Client: How does a binder cover exposed hydrophobic side chains when polar and charged groups lie right beside them? That is the problem at this site on a ricin B lectin domain-containing protein from Candolleomyces.

The target sequence is: MALVVGKKIITNVQHFNRVADLEGSAVNAPIIGFKRHGQANQIFNFEPTENTQVKISIRVGNQDVYVASVDPSAGAPLRGVDGGVFSLYTVHQRPGEVFKISIESGGRDLFWTLENDAEKTRVTLQPENGGANQLWAPEAV

The starting nanobody is: QVQLQESGGGLVQAGGSLRLSCAASGSISSSSFMGWYRQAPGKQREFVAISYGALNNAAGSVKGRFTISRDNAKNTVYLQMNSLEPEDTAVYYCNVRDGHDLYWGQGTQVTVSA

The predicted pose of the binder on its target:
Amino acid sequence: MALVVGKKIITNVQHFNRVADLEGSAVNAPIIGFKRHGQANQIFNFEPTENTQVKISIRVGNQDVYVASVDPSAGAPLRGVDGGVFSLYTVHQRPGEVFKISIESGGRDLFWTLENDAEKTRVTLQPENGGANQLWAPEAV
Amino acid sequence: QVQLQESGGGLVQAGGSLRLSCAASGSISSSSFMGWYRQAPGKQREFVAISYGALNNAAGSVKGRFTISRDNAKNTVYLQMNSLEPEDTAVYYCNVRDGHDLYWGQGTQVTVSA
Repeated sequence: MALVVGKKIITNVQHFNRVADLEGSAVNAPIIGFKRHGQANQIFNFEPTENTQVKISIRVGNQDVYVASVDPSAGAPLRGVDGGVFSLYTVHQRPGEVFKISIESGGRDLFWTLENDAEKTRVTLQPENGGANQLWAPEAV
Repeated sequence: QVQLQESGGGLVQAGGSLRLSCAASGSISSSSFMGWYRQAPGKQREFVAISYGALNNAAGSVKGRFTISRDNAKNTVYLQMNSLEPEDTAVYYCNVRDGHDLYWGQGTQVTVSA
């Protein structure tokens, strides 16, 4: 299966009226679920590294911020941070042209999860739950 | 403008089956999201099942009993509900997202008696 690479808008499969969004297009803001509008703060650039890992960036003004999980634990938010800080995420291709995104913490994988469809609900790291709220559908930009 | 029409709801005894249909009045992309949600009295609306491309997935609480399928030629999504329980009693809503457009059906009542 092809690795997710380049600029994408990513839709939560369970909550498909929500895409991943850097709140307020602001440095150090959380990643949230928001209605799709296609502006820069909804465009996530998947930059491949070794293996299946990626760095994920968003354009804020004249700079790129990177998605980071400073203290990855269950329930932890994801943030767009500056200063050259980033986290390495693993992209897991899944049947049906969707994918999951994980980071290892304490010997287990934690997945990008949207728990409900309320506007501005934070995307958080959660243990694998088998549900479509941990599946994301890419839209090329 | 696309409109969604649910059908197939009704009253059924526990252990029974129903098949819900949701037909769109216009053409829907084969890459659209089509899904089913339900809301019981006094509860929040909850996810039931999703069809997106080749993906068909059901919520854990109904997995193995409910199956979603779609017929893109008819712009219709189906929910086959087997082994129904009283806890499945709810209004079932069809939801479609096609690009930027989001559509909801009016809902169809499913009532499962003991």

Consultant: It has to bury the greasy surface while leaving polar groups a partner or access to water. All structures and binding effects discussed here are computed, not measured. Numbering runs sequentially along each chain, with no antibody scheme.

At the start, binder Phe33, Ile50, Tyr52 and Leu55 cover a patch formed by target Val13, Phe16, Val98 and Ala137. In CDR3, binder Arg97 and His100 add hydrogen bonds. Each variant is compared with the template, meaning the best design so far.

Client: Is the Asn57Asp variant predicted to improve on the starting design?

Consultant: Yes, an improvement, and it becomes the template. In CDR2, Asn57 only grazes target Ala132, and the similarly sized but negatively charged aspartate has no stable contact. The contacts do not explain the gain.

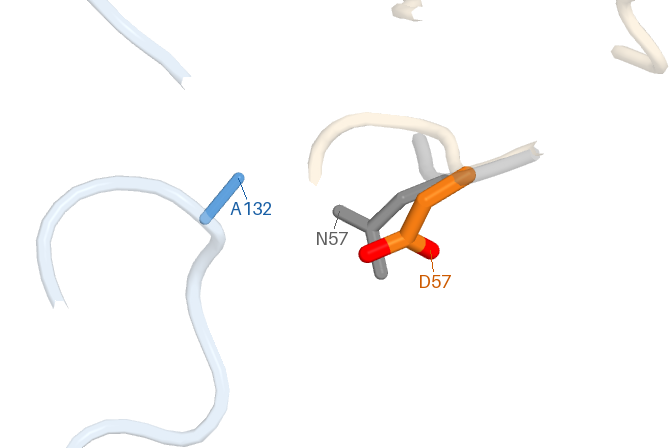
Asn57Asp near target Ala132, with the old side chain in gray, the new one in orange and the target in blue. Only one of the repeated predictions is pictured each time, with dashes for its possible hydrogen bonds; the text goes by what most predictions agree on, which may be fewer bonds.

Client: What is the predicted binding consequence of Phe33Val/Leu55Thr/Val96Tyr?

Consultant: Decline. The nanobody adopts a different pose. In CDR1, Phe33 lies against target Thr11, Phe16 and Ala137, whereas the smaller valine meets target Val98. Binder position 55 gives up Val98 and, as threonine, just brushes target Gly130. In CDR3, Val96 has a marginal contact with target Phe16, and tyrosine holds none. Lost hydrophobic coverage is a plausible cause, though no single mutation can be blamed.

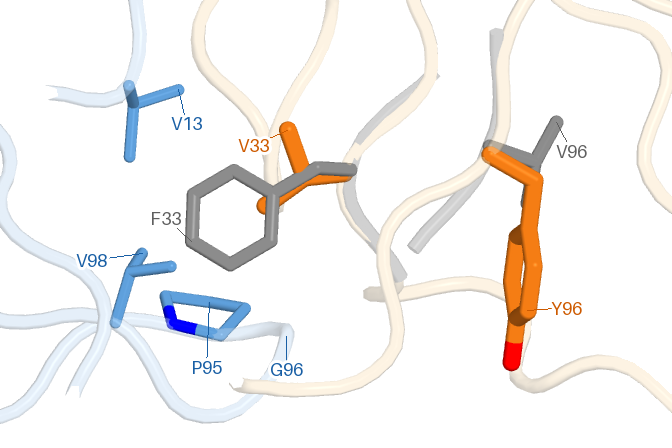
Phe33Val and Val96Tyr, with the old binder laid onto the new pose, near target Val13, Pro95, Gly96 and Val98.

Client: Does Gly53Leu tend to improve or spoil predicted binding?

Consultant: It tends to improve it, so Leu53 joins Asp57 in the template. Glycine at this CDR2 position has no lasting contact, while leucine rests against target Glu97. Even a charged glutamate has methylene groups to pack against, and the added surface probably accounts for the gain.

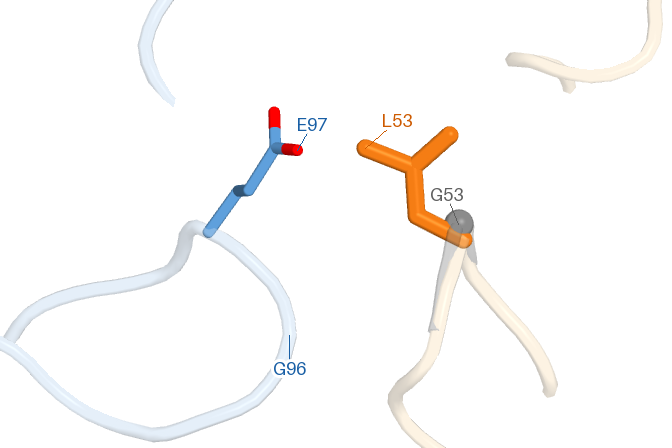
Gly53Leu beside target Gly96 and Glu97.

Client: Is Phe33Glu/Tyr52Arg/Leu55Phe expected to beat the template?

Consultant: No, a large step backward. No reliable pose emerges, so the new contacts are unknown. In the template, Phe33 covers target Thr11, Phe16 and Ala137, Tyr52 covers Val98 and Ala137, and Leu55 also meets Val98. Replacing two aromatic rings with charges probably suits this mostly nonpolar patch poorly, since charges are costly to remove from water.

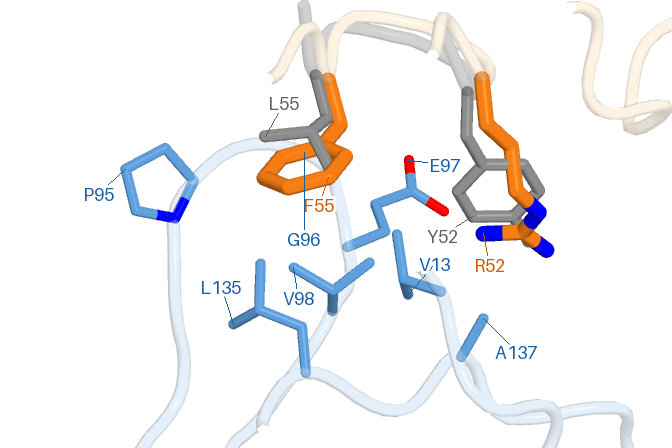
Leu55Phe and Tyr52Arg, with the variant laid onto the earlier design's pose, near target Val13, Glu97, Val98, Leu135 and Ala137.

Client: What verdict describes the modelled effect of Gly35Ser/Leu55Ile/His100Arg?

Consultant: Decline. Some packing is added: Ser35 in CDR1 presses on target Phe16, which glycine hardly reaches, and Ile55 touches target Leu135 as well as Val98. Binder Tyr52 gains target Val13, and Asp57 gains a hydrogen bond to the backbone of target Ala132.

However, His100 both hydrogen-bonds to and leans on target Arg36, whereas arginine simply puts a like charge beside it. Binder Tyr37 also loses target Gln14 and Phe16, and Ile50 loses target Val13. Repulsion and these losses may outweigh the gains.

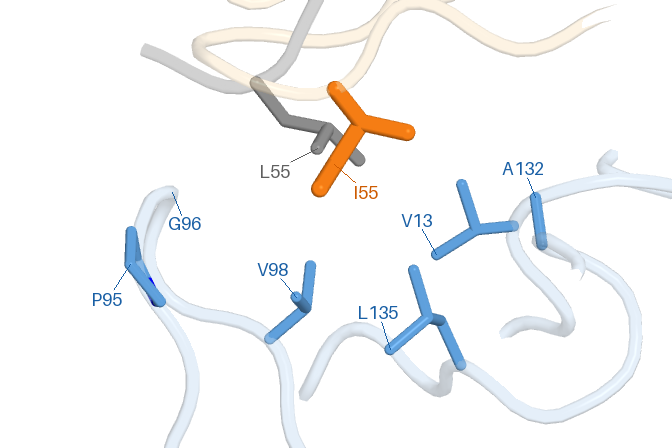
Leu55Ile among target Val13, Val98, Ala132 and Leu135.

Client: Is Arg97Lys expected to help or hurt binding?

Consultant: It is expected to hurt. Binder Arg97 lies against target Thr11 and Phe16, hydrogen-bonding to the former and to the backbone of the latter. Lysine keeps the Phe16 interactions and is no longer close to the positive target Arg36, but it loses Thr11. Binder Leu102 picks up Phe16 too. Arginine's broad guanidinium group seems to bridge two partners that lysine's single amine does not.

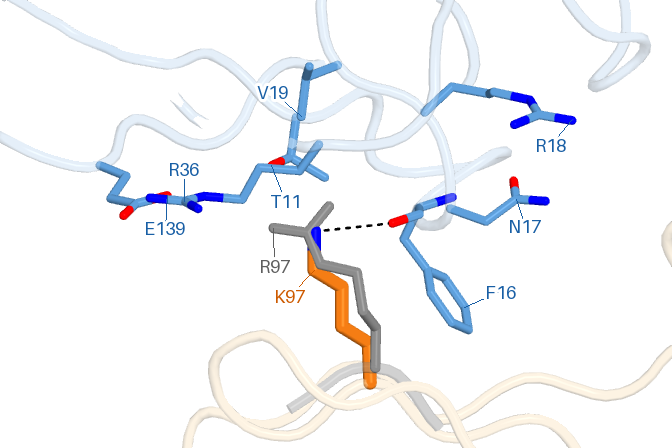
Arg97Lys with target Thr11, Phe16, Asn17 and Arg36.

Client: Is His100Trp a predicted improvement on the template?

Consultant: No, a step backward. Tryptophan still rests on target Arg36 but lacks histidine's hydrogen bond to it, and a new contact between binder Leu102 and target Phe16 does not compensate. Histidine has a ring nitrogen that can accept a hydrogen bond from arginine, while tryptophan's can only donate, which may be the difference.

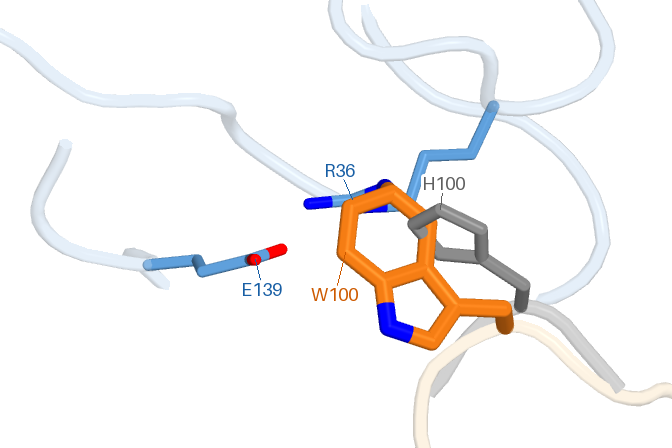
His100Trp beside target Arg36 and Glu139.

Client: Briefly, what is the computed consequence of Phe33Leu?

Consultant: A steep decline. Leucine keeps target Phe16 and reaches Val13, but lets go of Thr11 and Ala137. Binder Leu102 again gains Phe16. As this mutation stands alone, it suggests that hydrophobicity is not enough at position 33, and that the flat ring spans the patch better than a branched chain.

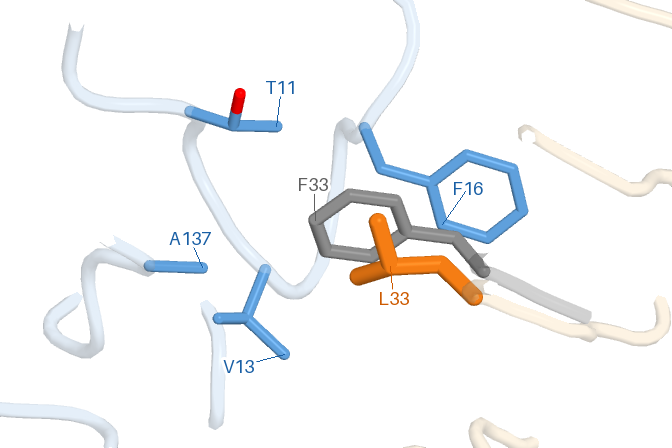
Phe33Leu against target Thr11, Val13, Phe16 and Ala137.

Client: Does Ser31Arg/Leu55Val/Leu102Val improve or spoil modelled binding?

Consultant: It improves it, and all three mutations enter the template. In CDR1, Ser31 has no steady partner, while arginine forms a salt bridge with target Glu97. Val55 keeps target Val98 and adds Leu135, and Val102 sits on target Asn17 as leucine does.

Elsewhere, binder Asp57 settles against target Ala132 and hydrogen-bonds to its backbone, binder Asn95 bonds to target Asn17, and binder Tyr37 loses target Phe16. The salt bridge is an attractive explanation, but no variant isolates it.

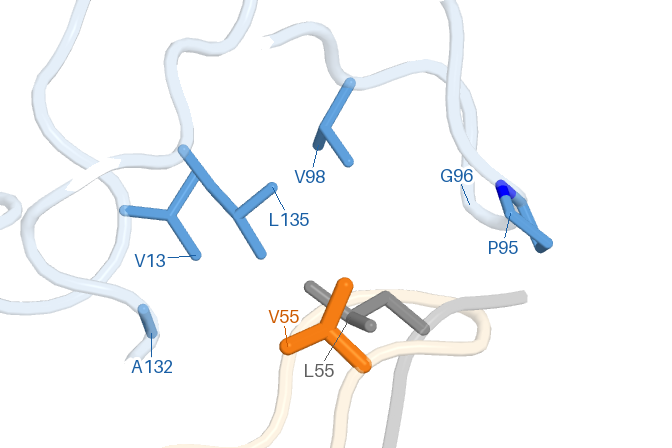
Leu55Val among target Val13, Val98, Ala132 and Leu135.

Client: Is Arg97Trp predicted to improve on this new template?

Consultant: No, a large step backward, with no dependable pose. Binder Arg97 hydrogen-bonds to both target Thr11 and the Phe16 backbone. A rigid indole with one donor presumably cannot reproduce that arrangement, and it may not fit the space.

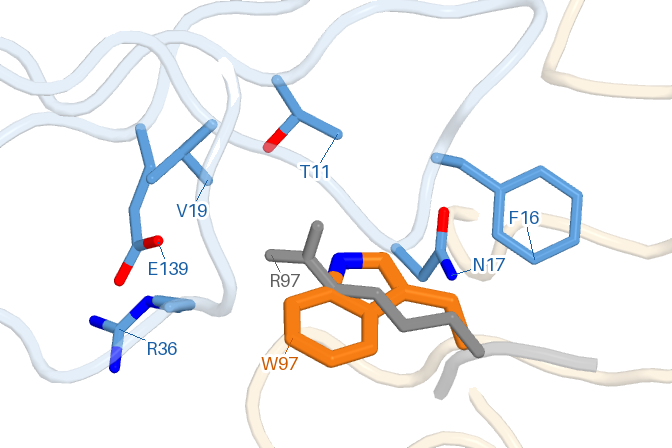
Arg97Trp with target Thr11, Phe16, Asn17 and Arg36.

Client: How would you sum up the predicted effect of Phe33Pro?

Consultant: A large decline. In this template Phe33 touches target Thr11, Val13, Phe16 and Ala137, and proline retains only Phe16. CDR2 contacts change as well: Tyr52 trades target Val98 for Val13 and Phe16, Val55 gains Val13, Leu53 loses target Gly96, and Asp57 loses its bond to target Ala132. The neighbors may be shifting toward the space the ring vacates, and proline may also strain the backbone.

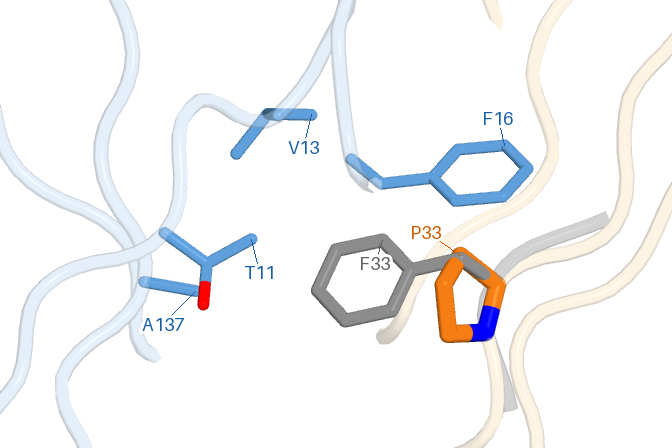
Phe33Pro against target Thr11, Val13, Phe16 and Ala137.

Client: Does Tyr52Gln tend to strengthen or weaken predicted binding?

Consultant: It weakens it greatly. Tyrosine lies across target Val98 and Ala137, whereas glutamine merely skims target Gly96 and Val98. A flexible polar amide is probably a poor substitute for a broad ring over these nonpolar side chains.

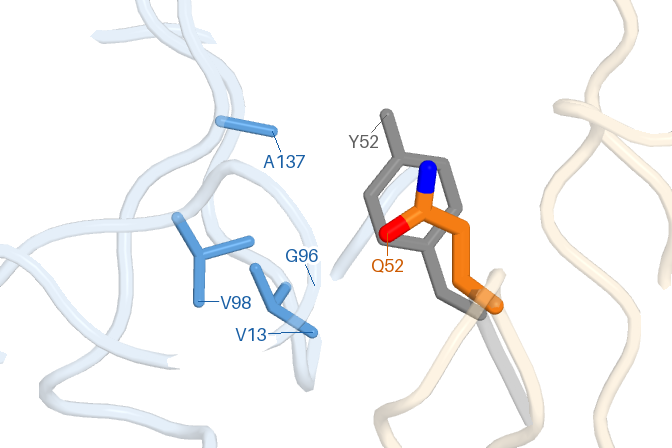
Tyr52Gln near target Val13, Gly96, Val98 and Ala137.

Client: Is Phe33Trp/Val96Ile/Arg97Lys computed to be better than the template?

Consultant: No, a step backward. Trp33 keeps target Thr11, Phe16 and Ala137 but misses Val13, and Ile96 grazes Phe16 just as valine does. Lys97 again holds Phe16 without the bond to Thr11. Binder Tyr52 also loses target Ala137, and His100 loses its bond to target Arg36. Since Arg97Lys alone is unfavorable on an earlier template, tryptophan's own effect remains uncertain.

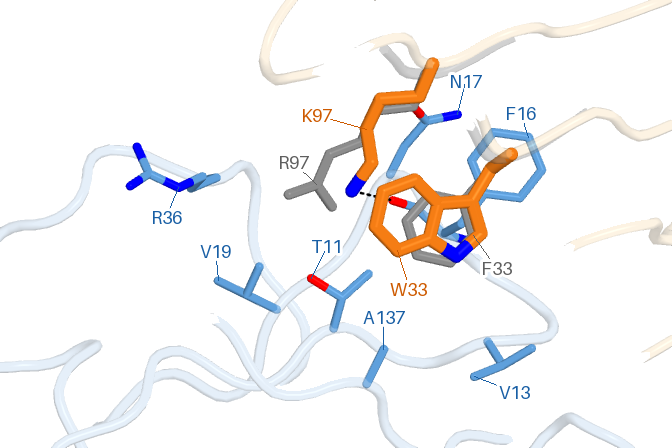
Phe33Trp and Arg97Lys with target Thr11, Val13, Phe16, Arg36 and Ala137.

Client: In a word or two, what is the expected binding consequence of Leu53Ile?

Consultant: Essentially none, so Leu53 stays. Both isomers lie against target Gly96 and Glu97, which suggests that this contact is indifferent to where the side chain branches.

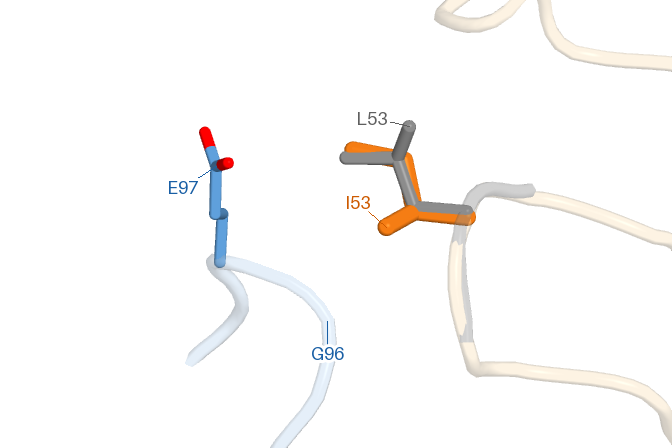
Leu53Ile beside target Gly96 and Glu97.

Client: Does Met34Ile improve or spoil binding in the predictions?

Consultant: It seems to do neither, and the template keeps Met34. Either residue at this CDR1 position scarcely reaches target Phe16. Binder Ile50 exchanges target Val13 for Ala132, and binder Arg97 adds packing against target Thr11, with little apparent net effect.

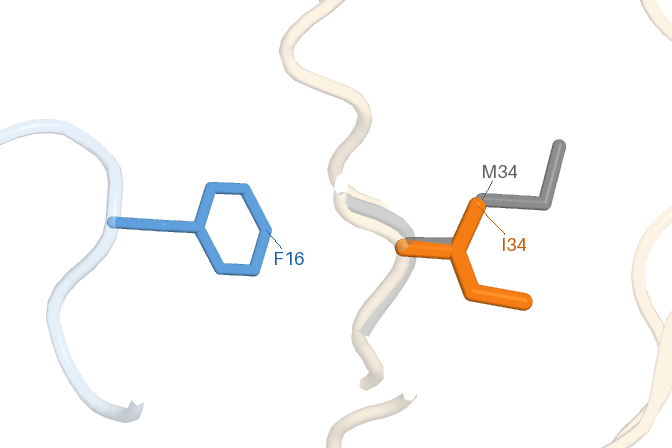
Met34Ile near target Phe16.

Client: Is Tyr52Phe/Val55Leu/Arg97Trp predicted to be an improvement?

Consultant: No, a large step backward, and the pose is too uncertain to assign contacts. In the template, Tyr52 covers target Val98 and Ala137, Val55 covers Val98 and Leu135, and Arg97 bonds to target Thr11 and Phe16. Arg97Trp alone has a similar outcome and could explain this one, so little can be inferred about the other two mutations.

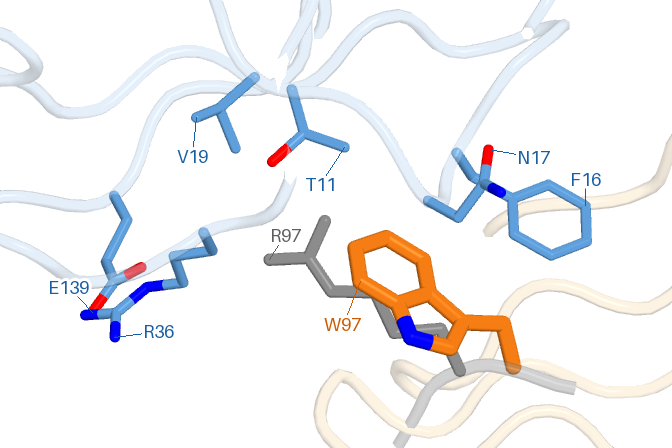
Arg97Trp among target Thr11, Phe16, Val19, Arg36 and Glu139.

Client: Which design comes out best overall?

Consultant: The one carrying Ser31Arg/Gly53Leu/Leu55Val/Asn57Asp/Leu102Val. It is predicted to bind far better than the start, with a confidently modelled interface.

Its sequence is: QVQLQESGGGLVQAGGSLRLSCAASGSISSRSFMGWYRQAPGKQREFVAISYLAVNDAAGSVKGRFTISRDNAKNTVYLQMNSLEPEDTAVYYCNVRDGHDVYWGQGTQVTVSA

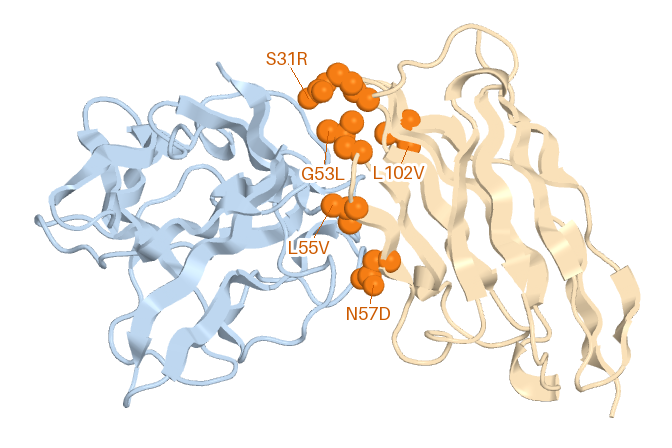
The whole final complex, with the target in pale blue, the binder in pale orange and side chains that differ from the start as orange spheres.

Client: What does this target want from a binder?

Consultant: The predictions favor an aromatic center, with binder Phe33 over target Thr11, Val13, Phe16 and Ala137, and Tyr52 over Val98 and Ala137. Beside it they favor specific hydrogen bonds, from binder Arg97 to target Thr11 and the Phe16 backbone, and between binder His100 and target Arg36. The unchanged framework contributes Tyr37 and Phe47 at target Gln14, and an Arg45 salt bridge to target Asp117.

Around that center, leucine or isoleucine suits binder position 53, and aspartate suits 57. Arg31, facing target Glu97, is favored as a set with valines at 55 and 102.

The predictions argue against leucine or proline at binder position 33, glutamine at 52, lysine or tryptophan at 97, and tryptophan at 100. Charges over the hydrophobic patch and an extra positive charge beside target Arg36 also look unfavorable, though that evidence comes only from combined mutations.